User: How can a binder grip an exposed beta sheet where hydrophobic and aromatic side chains lie among charged ones? The target is small ribosomal subunit protein bS6, and the binder is a 75-residue minibinder.

Target sequence: MRDYELVFIAKPSLSDEEVEALTQRVSQLIANNGGEVAEVKPWGRKRLAYAIGDAREGHYVEVRFKMSPAATAELERGLKLTEDIIRYLFTKVGE

Starting binder: GNIEVFAFEVDGKRALIIIEDGEANPPAFISEMDREQLEYNIKKLEEYLKYVEDEEEREETREDIEEAKRLLEQQ

Structure prediction before any mutation:
Amino acid sequence: MRDYELVFIAKPSLSDEEVEALTQRVSQLIANNGGEVAEVKPWGRKRLAYAIGDAREGHYVEVRFKMSPAATAELERGLKLTEDIIRYLFTKVGE
Amino acid sequence: GNIEVFAFEVDGKRALIIIEDGEANPPAFISEMDREQLEYNIKKLEEYLKYVEDEEEREETREDIEEAKRLLEQQ
Repeated sequence: MRDYELVFIAKPSLSDEEVEALTQRVSQLIANNGGEVAEVKPWGRKRLAYAIGDAREGHYVEVRFKMSPAATAELERGLKLTEDIIRYLFTKVGE
Repeated sequence: GNIEVFAFEVDGKRALIIIEDGEANPPAFISEMDREQLEYNIKKLEEYLKYVEDEEEREETREDIEEAKRLLEQQ
């Protein structure tokens, strides 16, 4: 199990409650791949310095989690299939 | 305003998120930035460099600026 940090950007059209629900779905996706969420930090709504498609804003959410490296490819596939996530990036935590 | 820089490294590539006054760039690898993105990041990193105190972070910031400028000249 390794420590990871994920930042994802949700569509601006989502309410705060919808972003929370989306974050719970991401947490479930991590759990379904044998991972464990350690911390969720919503960064809030941010204006984008440059657009993602038609979006000029987005909700940034940071998620720290533990997962087997072997499962990260399947996690990424699930994130790509999540319509309300317009951008994401995760990396191993460099300690 | 106050600039915050978050750096991520995936397989030897660096990606940045720069936040200033409620504005943030989408995460992007420096090696994949287009001209507008390179110009934006150079501007913000040069401003950030004016007040970041940690020497390792200063060196990393300078290296990111140099790489972005090199890529911009190749455009």

Reply: It has to cover the greasy patches while accommodating their polar neighbours. Every structure and outcome here is computed, and none is measured. The binder's Phe6, Phe8, Val10, Ile17 and Ile19 lie across a target surface that includes Val7, Trp43 and Leu89. Its loop from Gly22 to Phe29 pairs with the backbone of target Arg47 and Ala49, and its first helix meets target Tyr50.

User: Does binding get worse or better with Val10 to Leu plus Asp21 to Asn?

Reply: Most likely neither, by prediction. Leu10 rests on target Thr91, whereas valine touches Leu89, and Asn21 gains a backbone hydrogen bond to target Arg47. Binder Glu9 loses its backbone bond to Thr91, so gains and losses may cancel. The starting binder remains the parent sequence, on which new mutants are built.

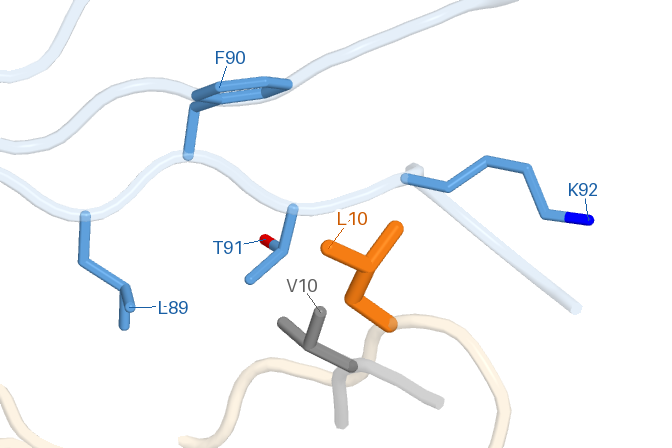
Val10 to Leu, with the old side chain gray, the new one orange, and target Leu89, Thr91 and Lys92 blue. Only one of the repeated predictions is pictured each time, with dashes for its possible hydrogen bonds; the discussion ignores those that don't recur across predictions.

User: Describe the binding consequence of Pro27 to Thr in brief.

Reply: A steep predicted decline. Pro27 sits against target Arg87 and Leu89, with a backbone hydrogen bond to Arg87. The mutant has no reliable placement, perhaps because proline's ring holds the loop in shape.

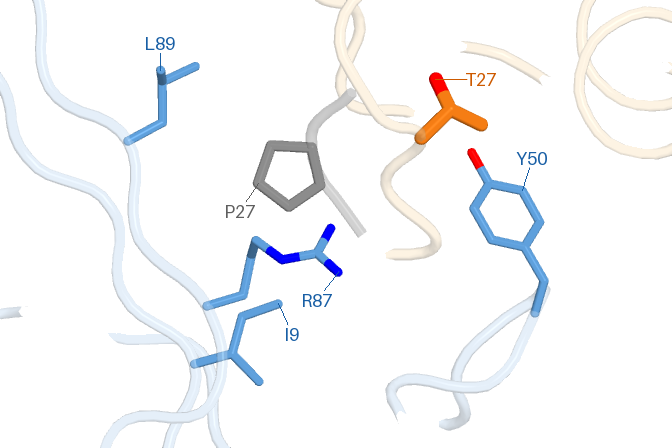
Pro27 to Thr, laid onto the parent's pose beside target Ile9, Arg87 and Leu89.

User: What verdict would you give Val10 to Thr?

Reply: Favourable; predicted binding rises greatly. Thr10 trades target Leu89 for Thr91, and binder Asp11 gains a salt bridge to target Lys92, although binder Phe8 loses Leu89 and Glu9 loses its bond to Thr91. The Leu10 mutant makes the same trade without benefit, so the difference may lie in a small polar side chain allowing that salt bridge. This mutant becomes the parent sequence.

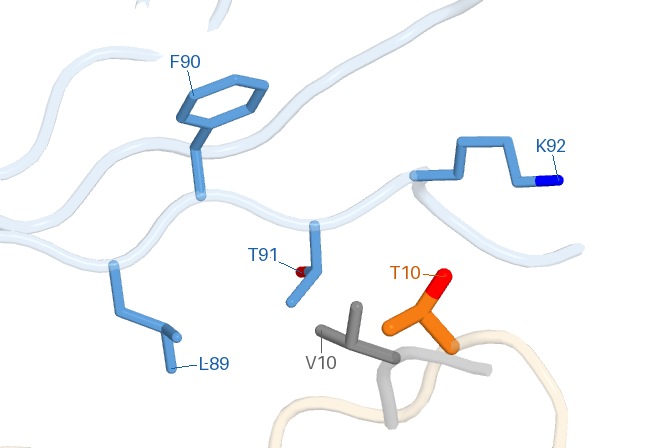
Val10 to Thr beside target Leu89, Thr91 and Lys92.

User: Is binding worse or better with Ala28 to Tyr?

Reply: Neither, the predictions suggest. Alanine has no steady partner, while tyrosine reaches target Tyr50 and Arg87. Binder Pro27 loses contact with target Ile9, possibly offsetting the gain, and the replacement is not kept.

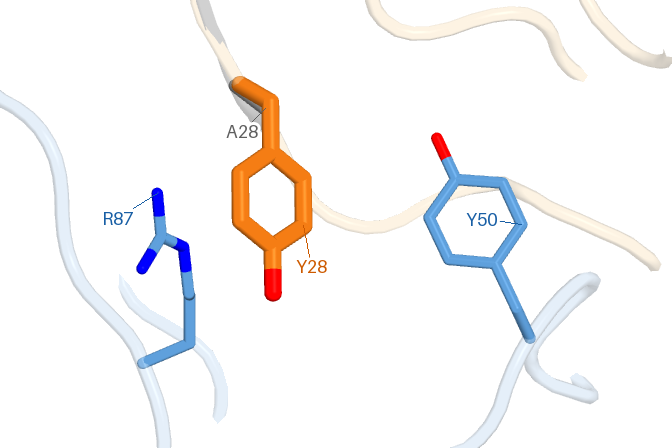
Ala28 to Tyr beside target Tyr50 and Arg87.

User: Sum up the effect of Glu23 to Leu with Pro26 to Asp.

Reply: A large computed decline. In the parent sequence, Glu23 lies along target Arg47 and Ala49, and Pro26 nestles against target Tyr50 and Ile52. The mutant cannot be placed with confidence. Aspartate may suit that hydrophobic patch poorly, but either replacement could be responsible.

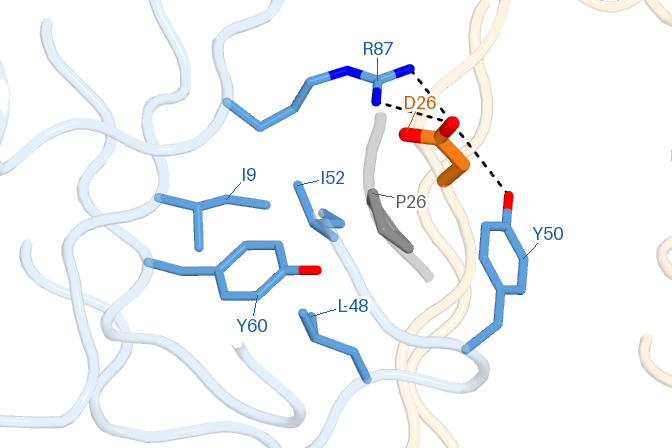
Pro26 to Asp near target Tyr50, Ile52 and Tyr60.

User: What is your verdict on Phe6 to Met with Pro27 to Leu?

Reply: Unfavourable; modelled binding falls sharply. Phe6 normally meets target Trp43, and Pro27 touches target Ile9, Arg87 and Leu89. No dependable complex emerges although both replacements are hydrophobic, suggesting that shape or rigidity matters at one or both positions.

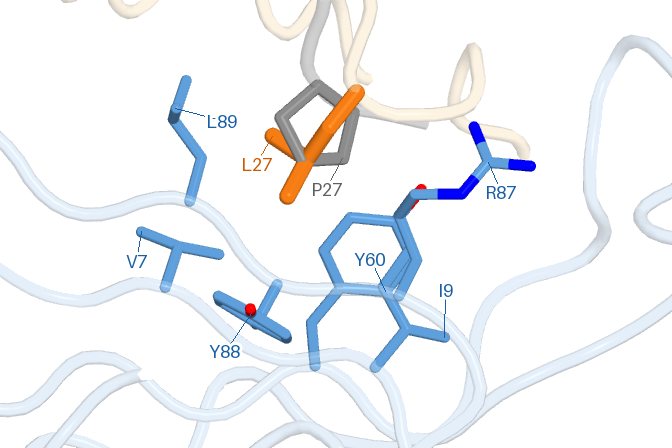
Pro27 to Leu near target Ile9, Arg87 and Leu89.

User: Does Asn25 to Val with Pro26 to Leu make binding worse or better?

Reply: Much worse, by prediction. Asn25 hydrogen-bonds to target Tyr50, which Pro26 also touches, and the mutant's position is uncertain. Losing the polar amide, the ring's constraint or both could unsettle the loop.

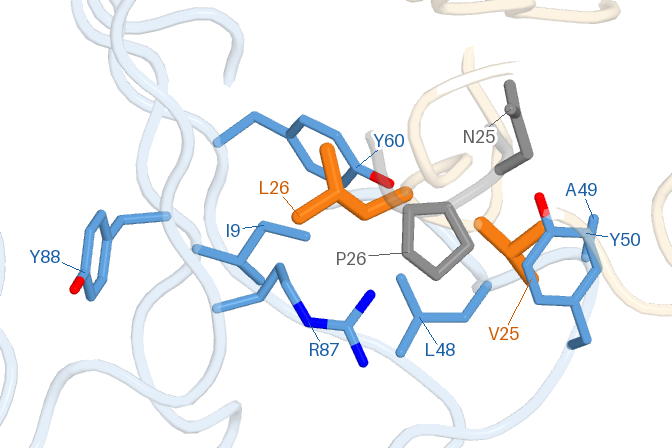
Asn25 to Val and Pro26 to Leu, laid onto the parent's pose near target Tyr50 and Tyr60.

User: Briefly, what follows from Phe8 to Val?

Reply: A large predicted decline. Phenylalanine spans target Glu5, Val7 and Thr91, whereas valine reaches only Thr91. Binder Phe6 picks up target Val7 and Glu62, but apparently cannot make up for the missing ring.

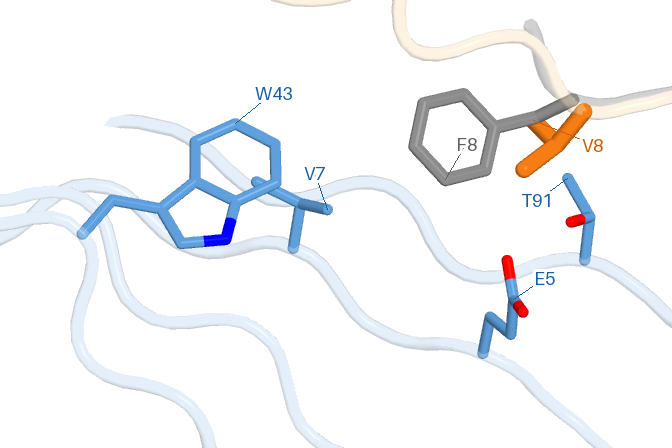
Phe8 to Val beside target Glu5, Val7 and Thr91.

User: How would you judge Phe29 to Ser with Tyr40 to Val?

Reply: Unfavourable; expected binding drops steeply. Phe29 covers target Leu89 and Thr91, while Tyr40, on the helix, covers target Ala49 and Tyr50. The mutant finds no convincing fit, plausibly through lost aromatic surface, though the two effects cannot be separated.

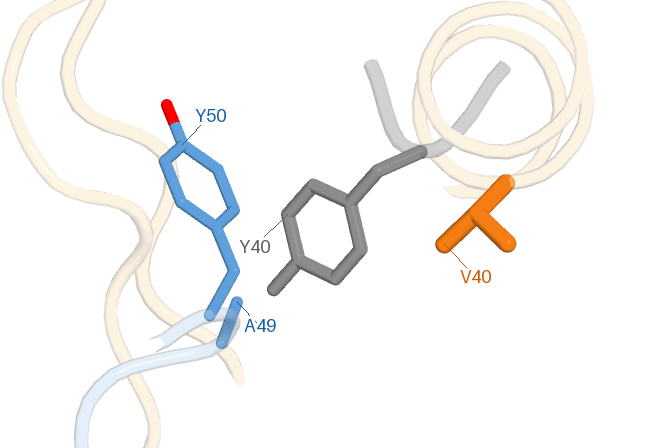
Tyr40 to Val beside target Ala49 and Tyr50.

User: Does binding get worse or better with Glu23 to Arg?

Reply: Far worse, as modelled. Arginine keeps the contacts with target Arg47 and Ala49 and even adds a hydrogen bond to the Ala49 backbone. Placing a positive charge beside Arg47 may outweigh that bond.

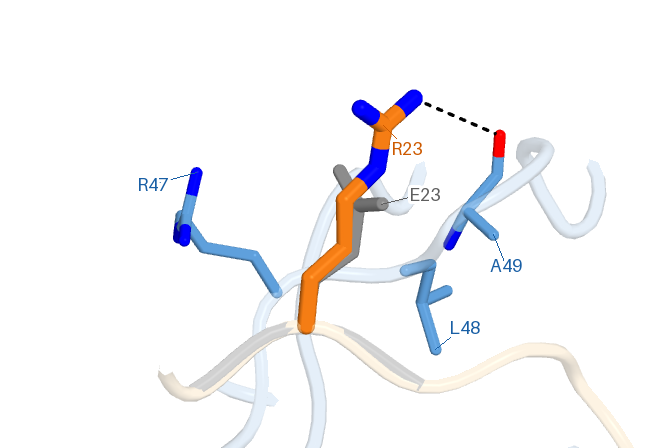
Glu23 to Arg beside target Arg47, Leu48 and Ala49.

User: Describe the consequence of Glu23 to Gln.

Reply: A large computed decline. Glutamine touches the same target residues, Arg47 and Ala49, so contacts do not explain it. Since it resembles glutamate in shape, the missing negative charge is a plausible cause.

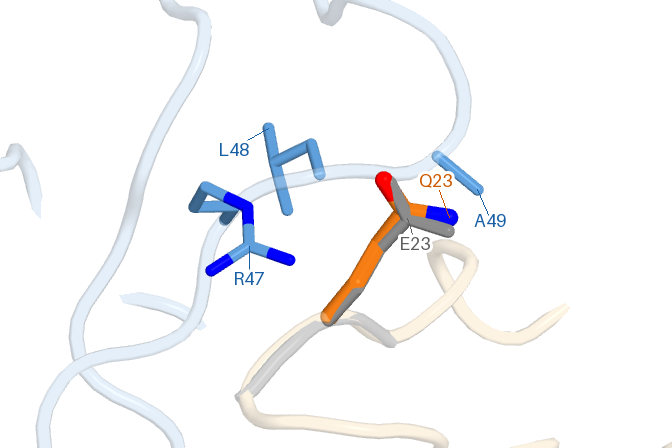
Glu23 to Gln beside target Arg47, Leu48 and Ala49.

User: What verdict goes to Glu23 to Ala with Gln37 to Glu?

Reply: Unfavourable; predicted binding goes down, though less steeply. Ala23 keeps target Arg47 but loses Ala49, and binder Ala24 loses target Lys46. Glu37 touches target Tyr50 just as glutamine does. This fits a preference for glutamate at position 23 without isolating it.

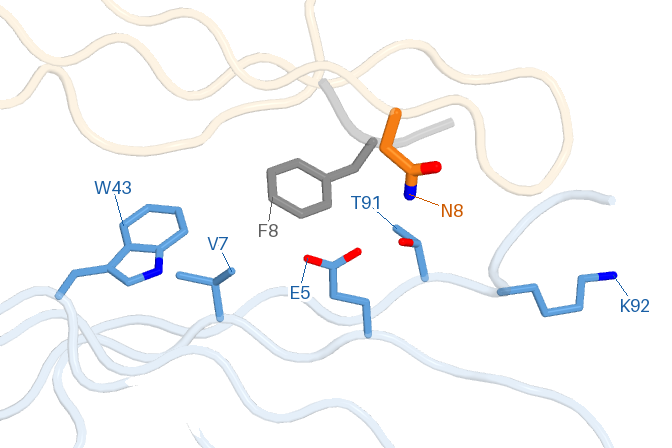
Glu23 to Ala beside target Arg47, Leu48 and Ala49.

User: Is binding worse or better with Phe8 to Asn plus Asn25 to Leu?

Reply: Much worse, according to the predictions. The replacements remove both the ring lying over target Val7 and the amide bonded to target Tyr50, and no trustworthy arrangement emerges. Either loss might account for it.

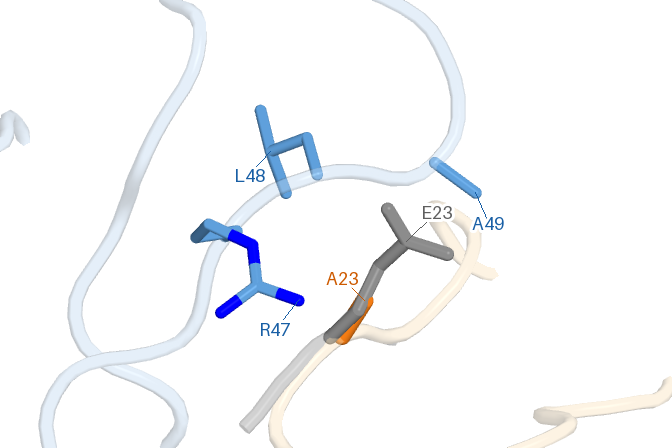
Phe8 to Asn, laid onto the parent's pose near target Glu5, Val7 and Thr91.

User: Sum up Gly22 to Tyr with Glu23 to Gln.

Reply: A severe predicted decline. Gly22 pairs backbone to backbone with target Arg47 in the parent sequence, but the mutant has no clear placement. Gln23 alone is already very costly, so this says little about tyrosine.

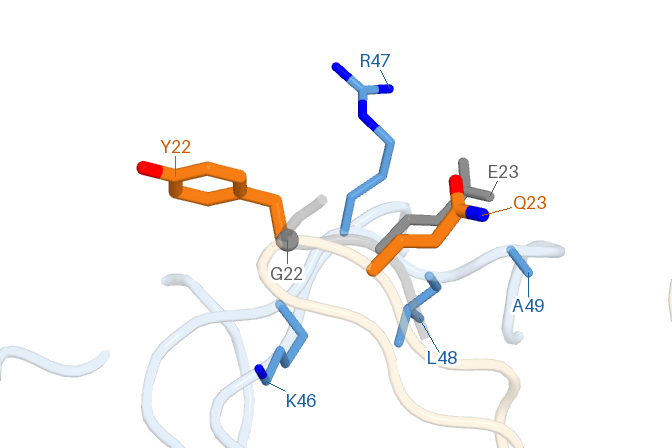
Gly22 to Tyr and Glu23 to Gln near target Lys46, Arg47 and Ala49.

User: What verdict would you give Phe8 to Tyr with Asn41 to His?

Reply: Favourable; computed binding goes up. Tyr8 keeps target Glu5, Val7 and Thr91 and adds Leu89, which binder Ala15 now also touches. On the helix, His41 leans on target Tyr50, which asparagine only grazes, although binder Asn25 loses its hydrogen bond there. Broader aromatic packing may explain the gain, but neither replacement can take sole credit. Both enter the parent sequence.

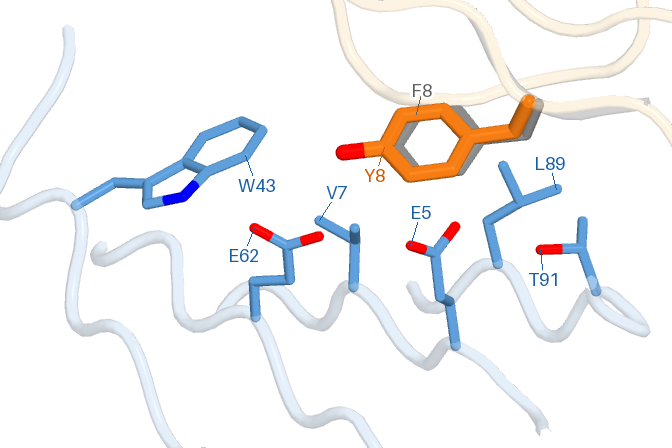
Phe8 to Tyr beside target Glu5, Val7, Leu89 and Thr91.

User: Does binding get worse or better with Glu20 to Lys plus Asn25 to Glu?

Reply: Far worse, by prediction. Glu20 just brushes target Arg47, and lysine finds no lasting partner. Glu25 keeps the backbone bond to target Tyr60 but leaves Tyr50. Binder His41 also loses Tyr50, and Asp11 loses its salt bridge to target Lys92. Either charge change could be disturbing the wider interface.

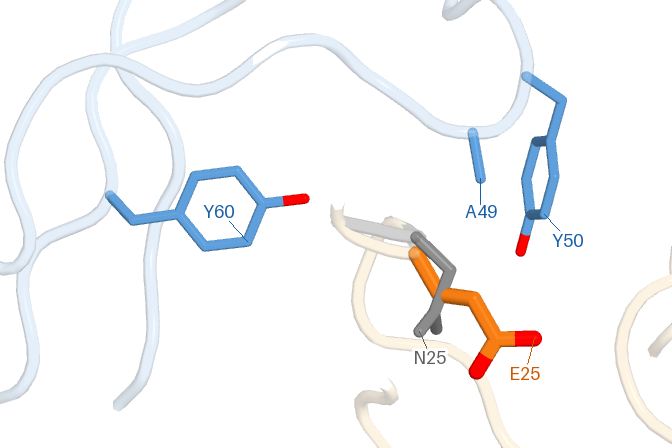
Asn25 to Glu beside target Ala49, Tyr50 and Tyr60.

User: Which design comes out best overall?

Reply: The one carrying Val10 to Thr, Phe8 to Tyr and Asn41 to His. It has a confidently modelled interface and is predicted to bind far better than the start.

Its sequence: GNIEVFAYETDGKRALIIIEDGEANPPAFISEMDREQLEYHIKKLEEYLKYVEDEEEREETREDIEEAKRLLEQQ

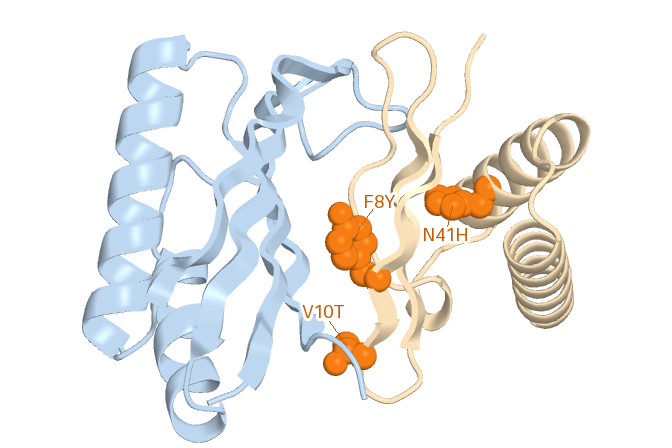
The whole complex, with the target pale blue, the binder pale orange and the replaced side chains as orange spheres.

User: What does this target want from a binder?

Reply: The predictions favour an aromatic ring at binder position 8, over target Val7 and Thr91, alongside hydrophobic residues at 6, 17 and 19 around target Trp43. They favour small, polar threonine at 10, which in the best design hydrogen-bonds to the backbone of target Lys92 while binder Asp11 pairs with that lysine's charge.

In the binder's loop, they favour negatively charged Glu23 beside target Arg47 and rigid Pro27 against target Arg87 and Leu89. Keeping Gly22, Asn25, Pro26 and Phe29, with helix rings at 40 and 41 near target Ala49 and Tyr50, also looks sensible, though that evidence comes only from paired replacements.

They argue against shrinking position 8, neutralising or reversing the charge at 23, and replacing the loop prolines. An extra contact alone does not ensure better predicted binding, since charge and loop shape appear to matter as well.